# Antibody edits against an AlpA family phage regulatory protein

An isoleucine sits in a target loop just past a helix, its branched, oily side chain next to a glycine that has no side chain at all. It marks the site considered here, on an AlpA family phage regulatory protein from Alcaligenaceae.

Target sequence, possibly a single domain: MDTPPHIPANTRPLFASNTLVRVPDICRNPKTGQPGILPISRSTWYEWVKQGIAPPGMRIGGRTVVWRLSDIQAMTKAQSGR

Starting antibody Fv: VH: QVQLQESGPGLVKPSETLSLTCTVSGFSISRSAWHWVRQAPGKGLEWLGVIRPLGGTRYNTPFTSRLTISVDTSKNQFSLKLSSVTAADTAVYYCARIHLSAFQHWGQGTLVTVSS VL: EIVLTQSPDFQSVTPKEKVTITCRASQSVNEPLHWYQQKPDQSPKLLIKHADELESGIPSRFSGSGSGTDFTLTINSLEAEDAATYYCQQRVWLIITFGQGTKLEIK

Computed backbone of the complex, before any changes:
Amino acid sequence: MDTPPHIPANTRPLFASNTLVRVPDICRNPKTGQPGILPISRSTWYEWVKQGIAPPGMRIGGRTVVWRLSDIQAMTKAQSGR
Amino acid sequence: QVQLQESGPGLVKPSETLSLTCTVSGFSISRSAWHWVRQAPGKGLEWLGVIRPLGGTRYNTPFTSRLTISVDTSKNQFSLKLSSVTAADTAVYYCARIHLSAFQHWGQGTLVTVSS
Amino acid sequence: EIVLTQSPDFQSVTPKEKVTITCRASQSVNEPLHWYQQKPDQSPKLLIKHADELESGIPSRFSGSGSGTDFTLTINSLEAEDAATYYCQQRVWLIITFGQGTKLEIK
């Protein structure tokens, strides 16, 4: 993936920047095709985590893994102020 | 297989800009995130920042006003510019890549001395 | 952000001894902790991932343990080539922090 995907604007009103999200929230639903926060497959997401493009998940209780929404948004954000 | 090699001037004058390039071999630069880490003589490792292929950058807090990390995809290179340097910026500078959560790949490092 | 404090800063050790190095995080952030070895004039080398996973090619005398805020690197029977500086590192999303380092020298 050489160019950043478009982040759907309609997913932002449901979550604040520090909101915790799971893979079904982040990725395209494989059965319906409905986009998540990103218009990508779950396998692409896990590859991005492996390669350090996406942040590692945080384990909470049992087997649940979550991400902070703000850390996902930071994947495309250039830091300003130079 | 992945190889990283730092290049750039070894001597920089105070108040000027330190500029380094890391050349990535054996792996497409667009498929990972790329880091700069430095080490002052006799001191520990200090993370400087990261650039991600989706355009995200993050710099360690002390460097947010002076540091720019950029990528040149056509040359498979990423670069560091650190402005307004002082003697405190004398260090070995490493480029590095995270794989499976850890820094698995490092360049050999290049010493940059800041001196009048 | 996170401060990683290693102990000791420096230790002079005898071959074949068991050596324990600690890394304490200023707060628990439920993030992976990693250990690196750096020999003089060399780049750091990954030893242990995720607190206790030995990296491929690293001798089995190295082990790691810990969780939360307290982590330990153990060298079960020190070899002469283990004289190096050891760093812990924690990845917290957008910020990466290294411990100050622990230098081991051979007596």

Binder residues are marked HC (heavy chain) or LC (light chain), and unmarked residues belong to the target. Numbering is sequential along each chain. All structures and effects on binding are computed, so they are plausible guesses and not measurements.

Round 1. Tyrosine in place of HC His99, in CDR-H3, is predicted to be beneficial. The histidine rests against Lys50, while the tyrosine covers both Lys50 and Gln51 at the end of the target helix. The larger ring probably offers more surface to the carbon stems of these polar side chains. The edit joins the baseline.

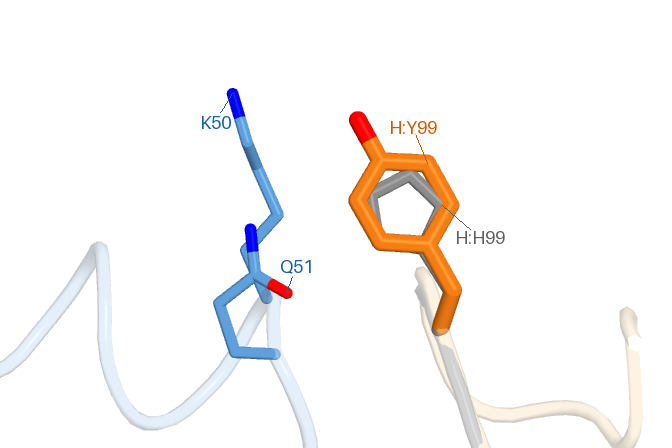
Tyrosine (orange) in place of HC His99 (gray, overlaid on the new pose), with target Lys50 and Gln51 (blue). The close-ups each come from a single predicted structure, whose polar contacts are dashed; the text goes by what most predictions agree on, which may be fewer bonds.

Round 2. With tyrosine in place of LC Pro32, in CDR-L1, the design is expected to be a stronger binder. The old side chain only grazes Pro56, whereas the tyrosine lies against it, a pairing that often suits aromatic rings. Elsewhere, HC Ala33 and HC Arg52 settle against Ile53, though LC Glu31 loses a salt bridge to Arg68. This edit is carried forward too.

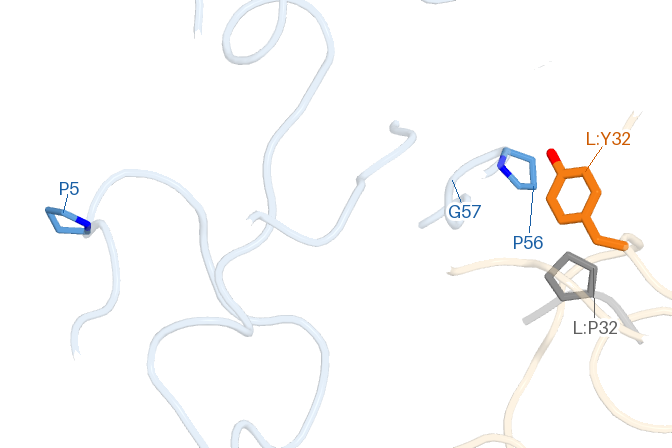
Tyrosine in place of LC Pro32, with target Pro56 and Gly57.

Round 3. Asparagine in place of LC Leu94, in CDR-L3, is predicted to be neutral. Packing against Pro55 disappears, but contact with Asp71 remains, including a hydrogen bond from the binder's backbone. That bond needs no particular side chain, which may explain the tolerance. The baseline keeps leucine.

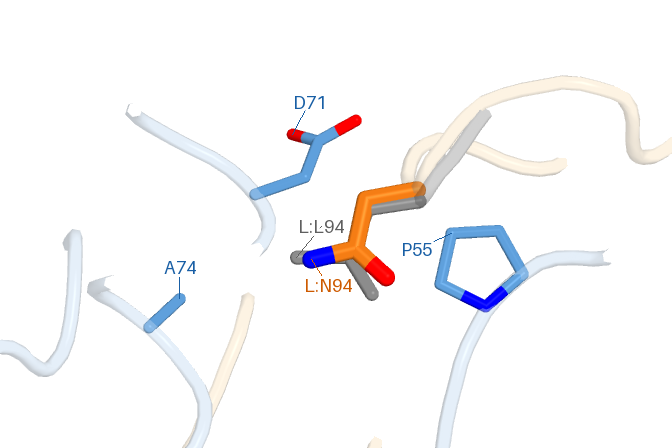
Asparagine in place of LC Leu94, with target Pro55, Asp71 and Ala74.

Round 4. Phenylalanine in place of HC Tyr99 leaves predicted binding about the same. Either ring lies along Lys50 and Gln51, suggesting that the gain in round 1 comes from the ring and owes little to the hydroxyl. Tyrosine stays.

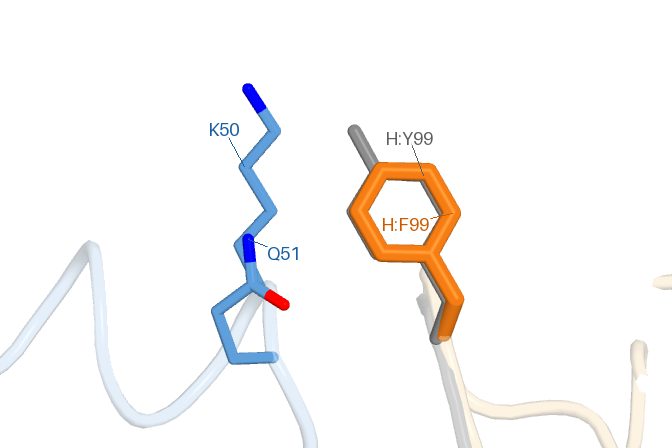
Phenylalanine in place of HC Tyr99, with target Lys50 and Gln51.

Round 5. Tyrosine in place of LC Asn30, in CDR-L1, is expected to give a weaker binder. The asparagine touches Arg59 and hydrogen-bonds to its backbone. The tyrosine gives this up to lean on Met58, and LC Val92 loses its own packing there. A short polar group seems better matched to this strand's backbone, and the edit is dropped.

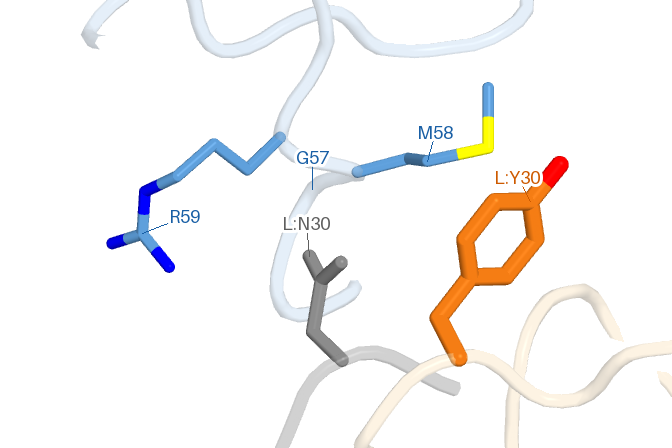
Tyrosine in place of LC Asn30, with target Gly57, Met58 and Arg59.

Round 6. Arginine in place of HC Ala33, in CDR-H1, is predicted to be strongly deleterious. Both residues touch Ile53, but HC Thr57 loses its hydrogen bonds to Lys77 and Gln79, and HC Arg58 its salt bridge to Asp71. The same losses are tolerated in round 3, so the likelier cause is a bulky, charged group beside the hydrophobic Ile53. Alanine remains.

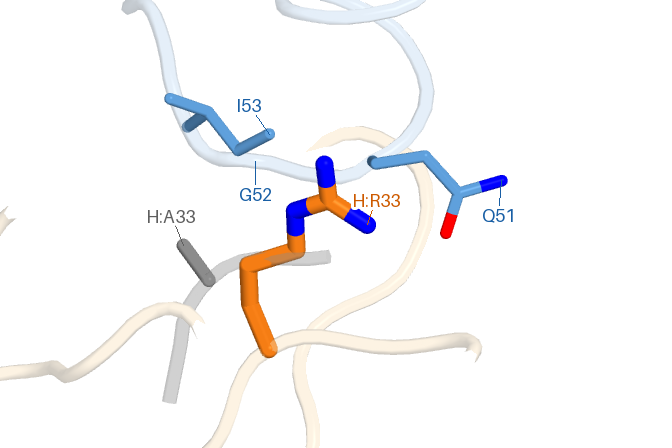
Arginine in place of HC Ala33, with target Gln51, Gly52 and Ile53.

Round 7. For phenylalanine in place of LC Ser28, in CDR-L1, the prediction is neutral. The serine hardly reaches Met58 and the ring packs against it, while HC Arg52 loses its hydrogen bond to the Ala74 backbone. An added hydrophobic contact need not improve a design, and the baseline is unchanged.

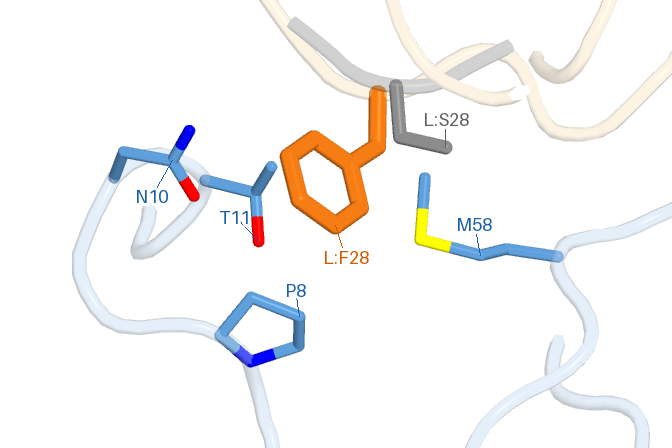
Phenylalanine in place of LC Ser28, with target Pro8, Asn10, Thr11 and Met58.

Round 8. With glutamate in place of HC Leu100, in CDR-H3, binding is expected to be much as before. The side chain stops packing against Lys50, but the hydrogen bond between their backbones survives, and HC Ser101 gains contact with Pro56. No salt bridge to the lysine appears, so the backbone seems to matter most here. Leucine is retained.

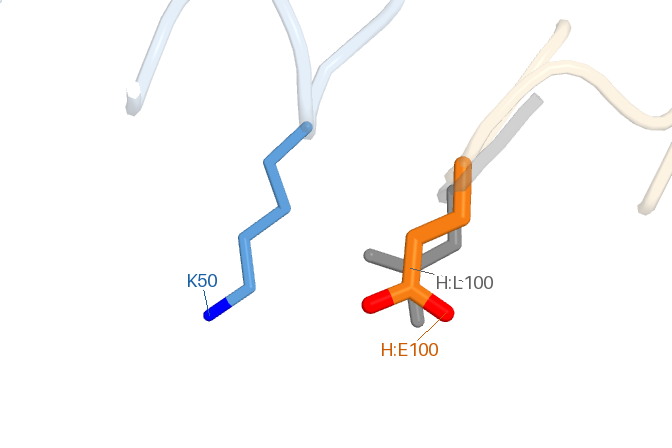
Glutamate in place of HC Leu100, with target Lys50.

Round 9. Isoleucine in place of HC Ser101, in CDR-H3, is expected to make a far weaker binder. The serine only brushes Pro56. The variant cannot be placed reliably on the target, so no contacts explain the result, although a branched side chain may simply lack room. The edit is set aside.

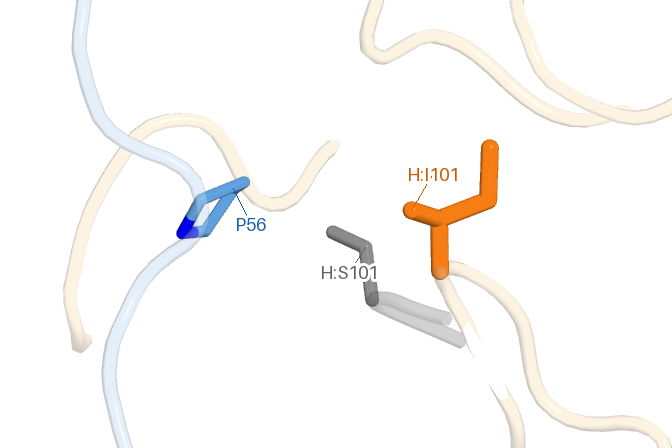
Isoleucine in place of HC Ser101, with target Pro56.

Round 10. Arginine in place of HC Tyr59, in CDR-H2, is predicted to be neutral. The tyrosine lies against Gln79 and hydrogen-bonds to it through the binder's backbone. The arginine keeps the packing and bonds through its side chain instead, apparently an even trade. The baseline stands.

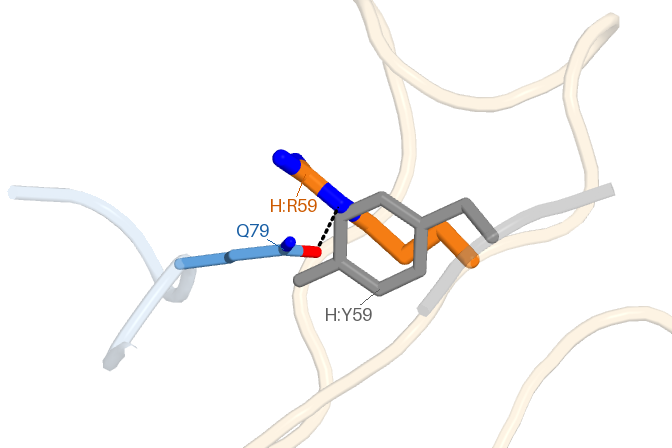
Arginine in place of HC Tyr59, with target Gln79.

Round 11. Tyrosine in place of HC Ala33 brings a large predicted loss in binding. The ring keeps the contact with Ile53, reaches Met75 and hydrogen-bonds to its backbone. However, HC Pro53 leaves Ile53, and the bonds from HC Arg52 to Ala74 and from HC Thr57 to Lys77 break. The added bulk appears to displace CDR-H2, and the edit is not kept.

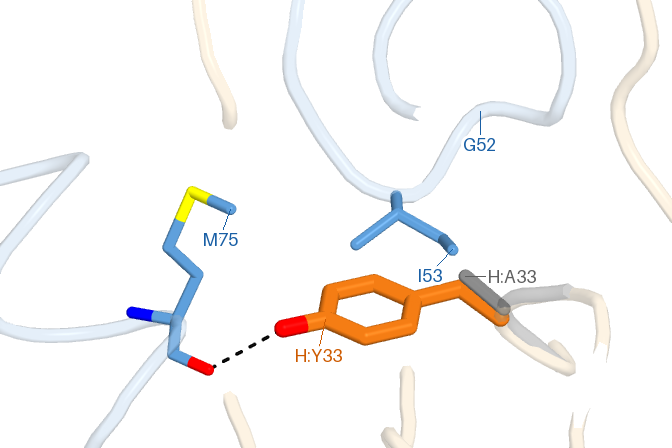
Tyrosine in place of HC Ala33, with target Gly52, Ile53 and Met75.

Round 12. Glutamate in place of LC Trp93, in CDR-L3, is predicted to be deleterious. The tryptophan spreads over Met58, Val66, Trp67 and Arg68. The glutamate holds only Arg68, forming a salt bridge but also bringing its negative charge near Asp71. The ion pair probably cannot repay the lost hydrophobic cover and the repulsion. Tryptophan stays.

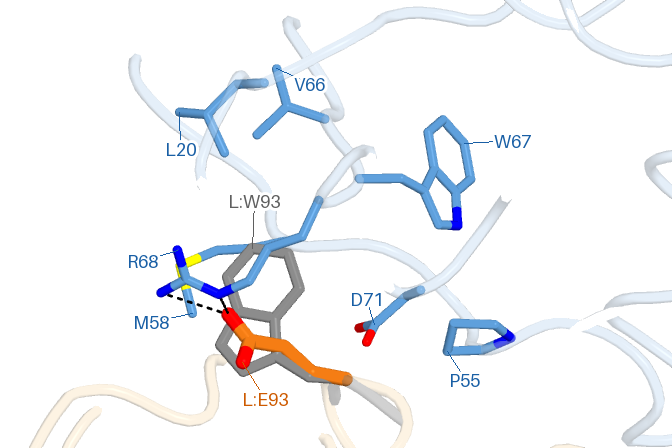
Glutamate in place of LC Trp93, with target Met58, Val66, Trp67, Arg68 and Asp71.

Round 13. Lysine in place of HC Tyr59 is expected to make little difference. Unlike the tyrosine on Gln79, the lysine finds no lasting partner, and HC Thr57 also loses its bond to the Gln79 backbone. Together with round 10, this suggests that the target's tail contributes little. The baseline keeps tyrosine.

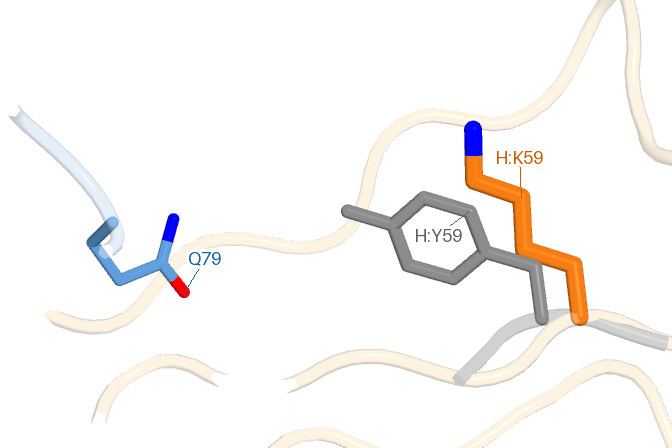
Lysine in place of HC Tyr59, with target Gln79.

Round 14. With phenylalanine in place of HC Arg52, in CDR-H2, the design is expected to be a far stronger binder. Both side chains lie against Ile53 and Met75, and an uncharged ring plausibly suits this oily pair well enough to outweigh the lost hydrogen bond to Ala74. HC Pro53 now reaches Trp48, HC Leu54 reaches Pro39, and HC Thr57 bonds to the Ala74 backbone instead of Lys77 and Gln79. HC Ser32 loses its bond to Gln51. The edit enters the baseline.

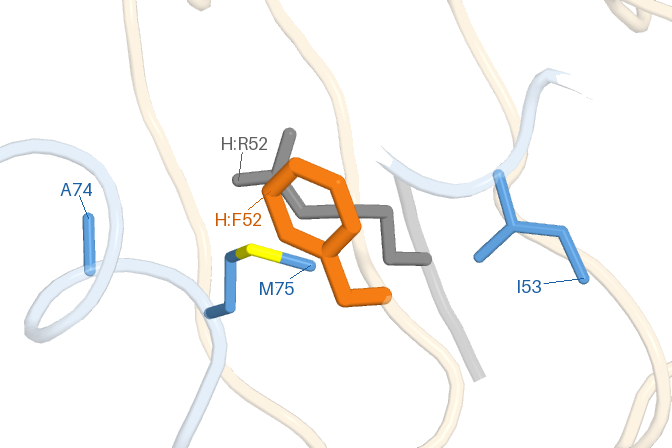
Phenylalanine in place of HC Arg52, with target Ile53, Ala74 and Met75.

Round 15. Leucine in place of HC Ala33 is predicted to be highly deleterious. It touches Gly52 as well as Ile53, but the binder shifts, parting HC Phe52 from Met75, HC Pro53 from Trp48 and HC Leu54 from Pro39. Charged, aromatic and aliphatic replacements all fare badly here, which points to size as the shared problem. Alanine is kept.

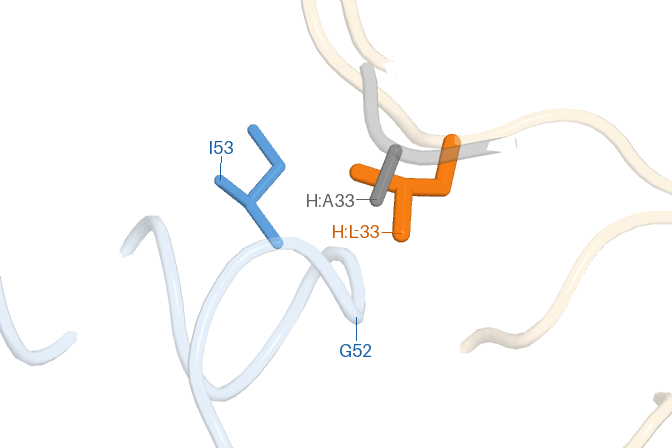
Leucine in place of HC Ala33, with target Gly52 and Ile53.

Round 16. Histidine in place of LC Val92, in CDR-L3, is expected to yield a much weaker binder. The valine rests on Met58, and its backbone hydrogen-bonds to that of Gly57. The histidine does neither and only skims Arg68, while the binder moves and loses heavy-chain contacts with Trp48, Ile53 and Met75. The larger, more polar ring may not fit where the backbones meet. Valine remains.

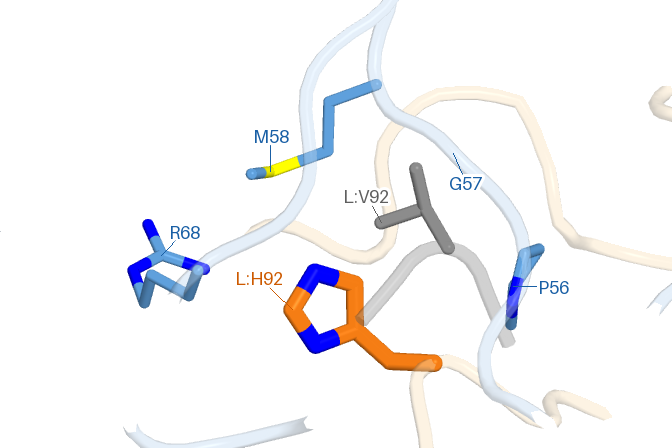
Histidine in place of LC Val92, with target Pro56, Gly57, Met58 and Arg68.

The best design overall is the baseline from round 14, combining tyrosine in place of HC His99, tyrosine in place of LC Pro32 and phenylalanine in place of HC Arg52. It is expected to be a far stronger binder than the start, and its interface is modelled with confidence.

Final sequence: VH: QVQLQESGPGLVKPSETLSLTCTVSGFSISRSAWHWVRQAPGKGLEWLGVIFPLGGTRYNTPFTSRLTISVDTSKNQFSLKLSSVTAADTAVYYCARIYLSAFQHWGQGTLVTVSS VL: EIVLTQSPDFQSVTPKEKVTITCRASQSVNEYLHWYQQKPDQSPKLLIKHADELESGIPSRFSGSGSGTDFTLTINSLEAEDAATYYCQQRVWLIITFGQGTKLEIK

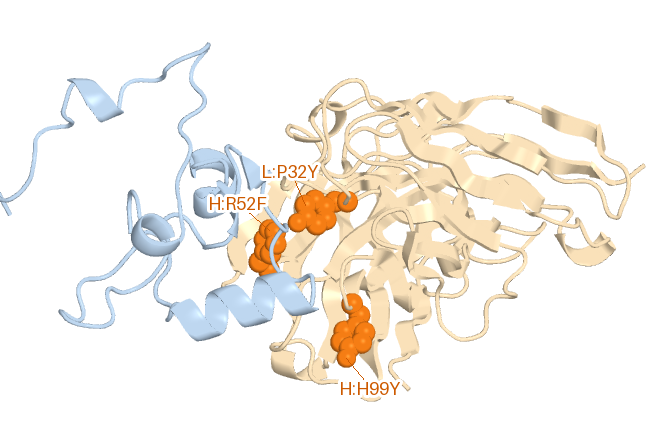
The final complex, with the target pale blue, the binder pale orange and the side chains that differ from the start as orange spheres.

The predictions favor aromatic rings along the target's stretch from Gln51 to Pro56: phenylalanine at HC 52 against Ile53 and nearby Met75, tyrosine or phenylalanine at HC 99 against Gln51, and tyrosine at LC 32 against Pro56. They also favor a broad hydrophobic side chain, LC Trp93, over Met58, Val66 and Trp67.

Around these rings, the preferred design bonds to the target's backbone, with LC Asn30 at Arg59, LC Val92 at Gly57 and LC Arg91 along Gly52 to Ala54. Salt bridges join HC Arg58 to Asp71 and LC Glu31 to Arg59, although these two binder residues and LC Arg91 are never varied.

The predictions argue against enlarging HC Ala33 or HC Ser101, putting rings at LC 30 or LC 92, and trading LC Trp93 for an acid. HC 59, HC 100, LC 28 and LC 94 accept the replacements tried, with no expected gain.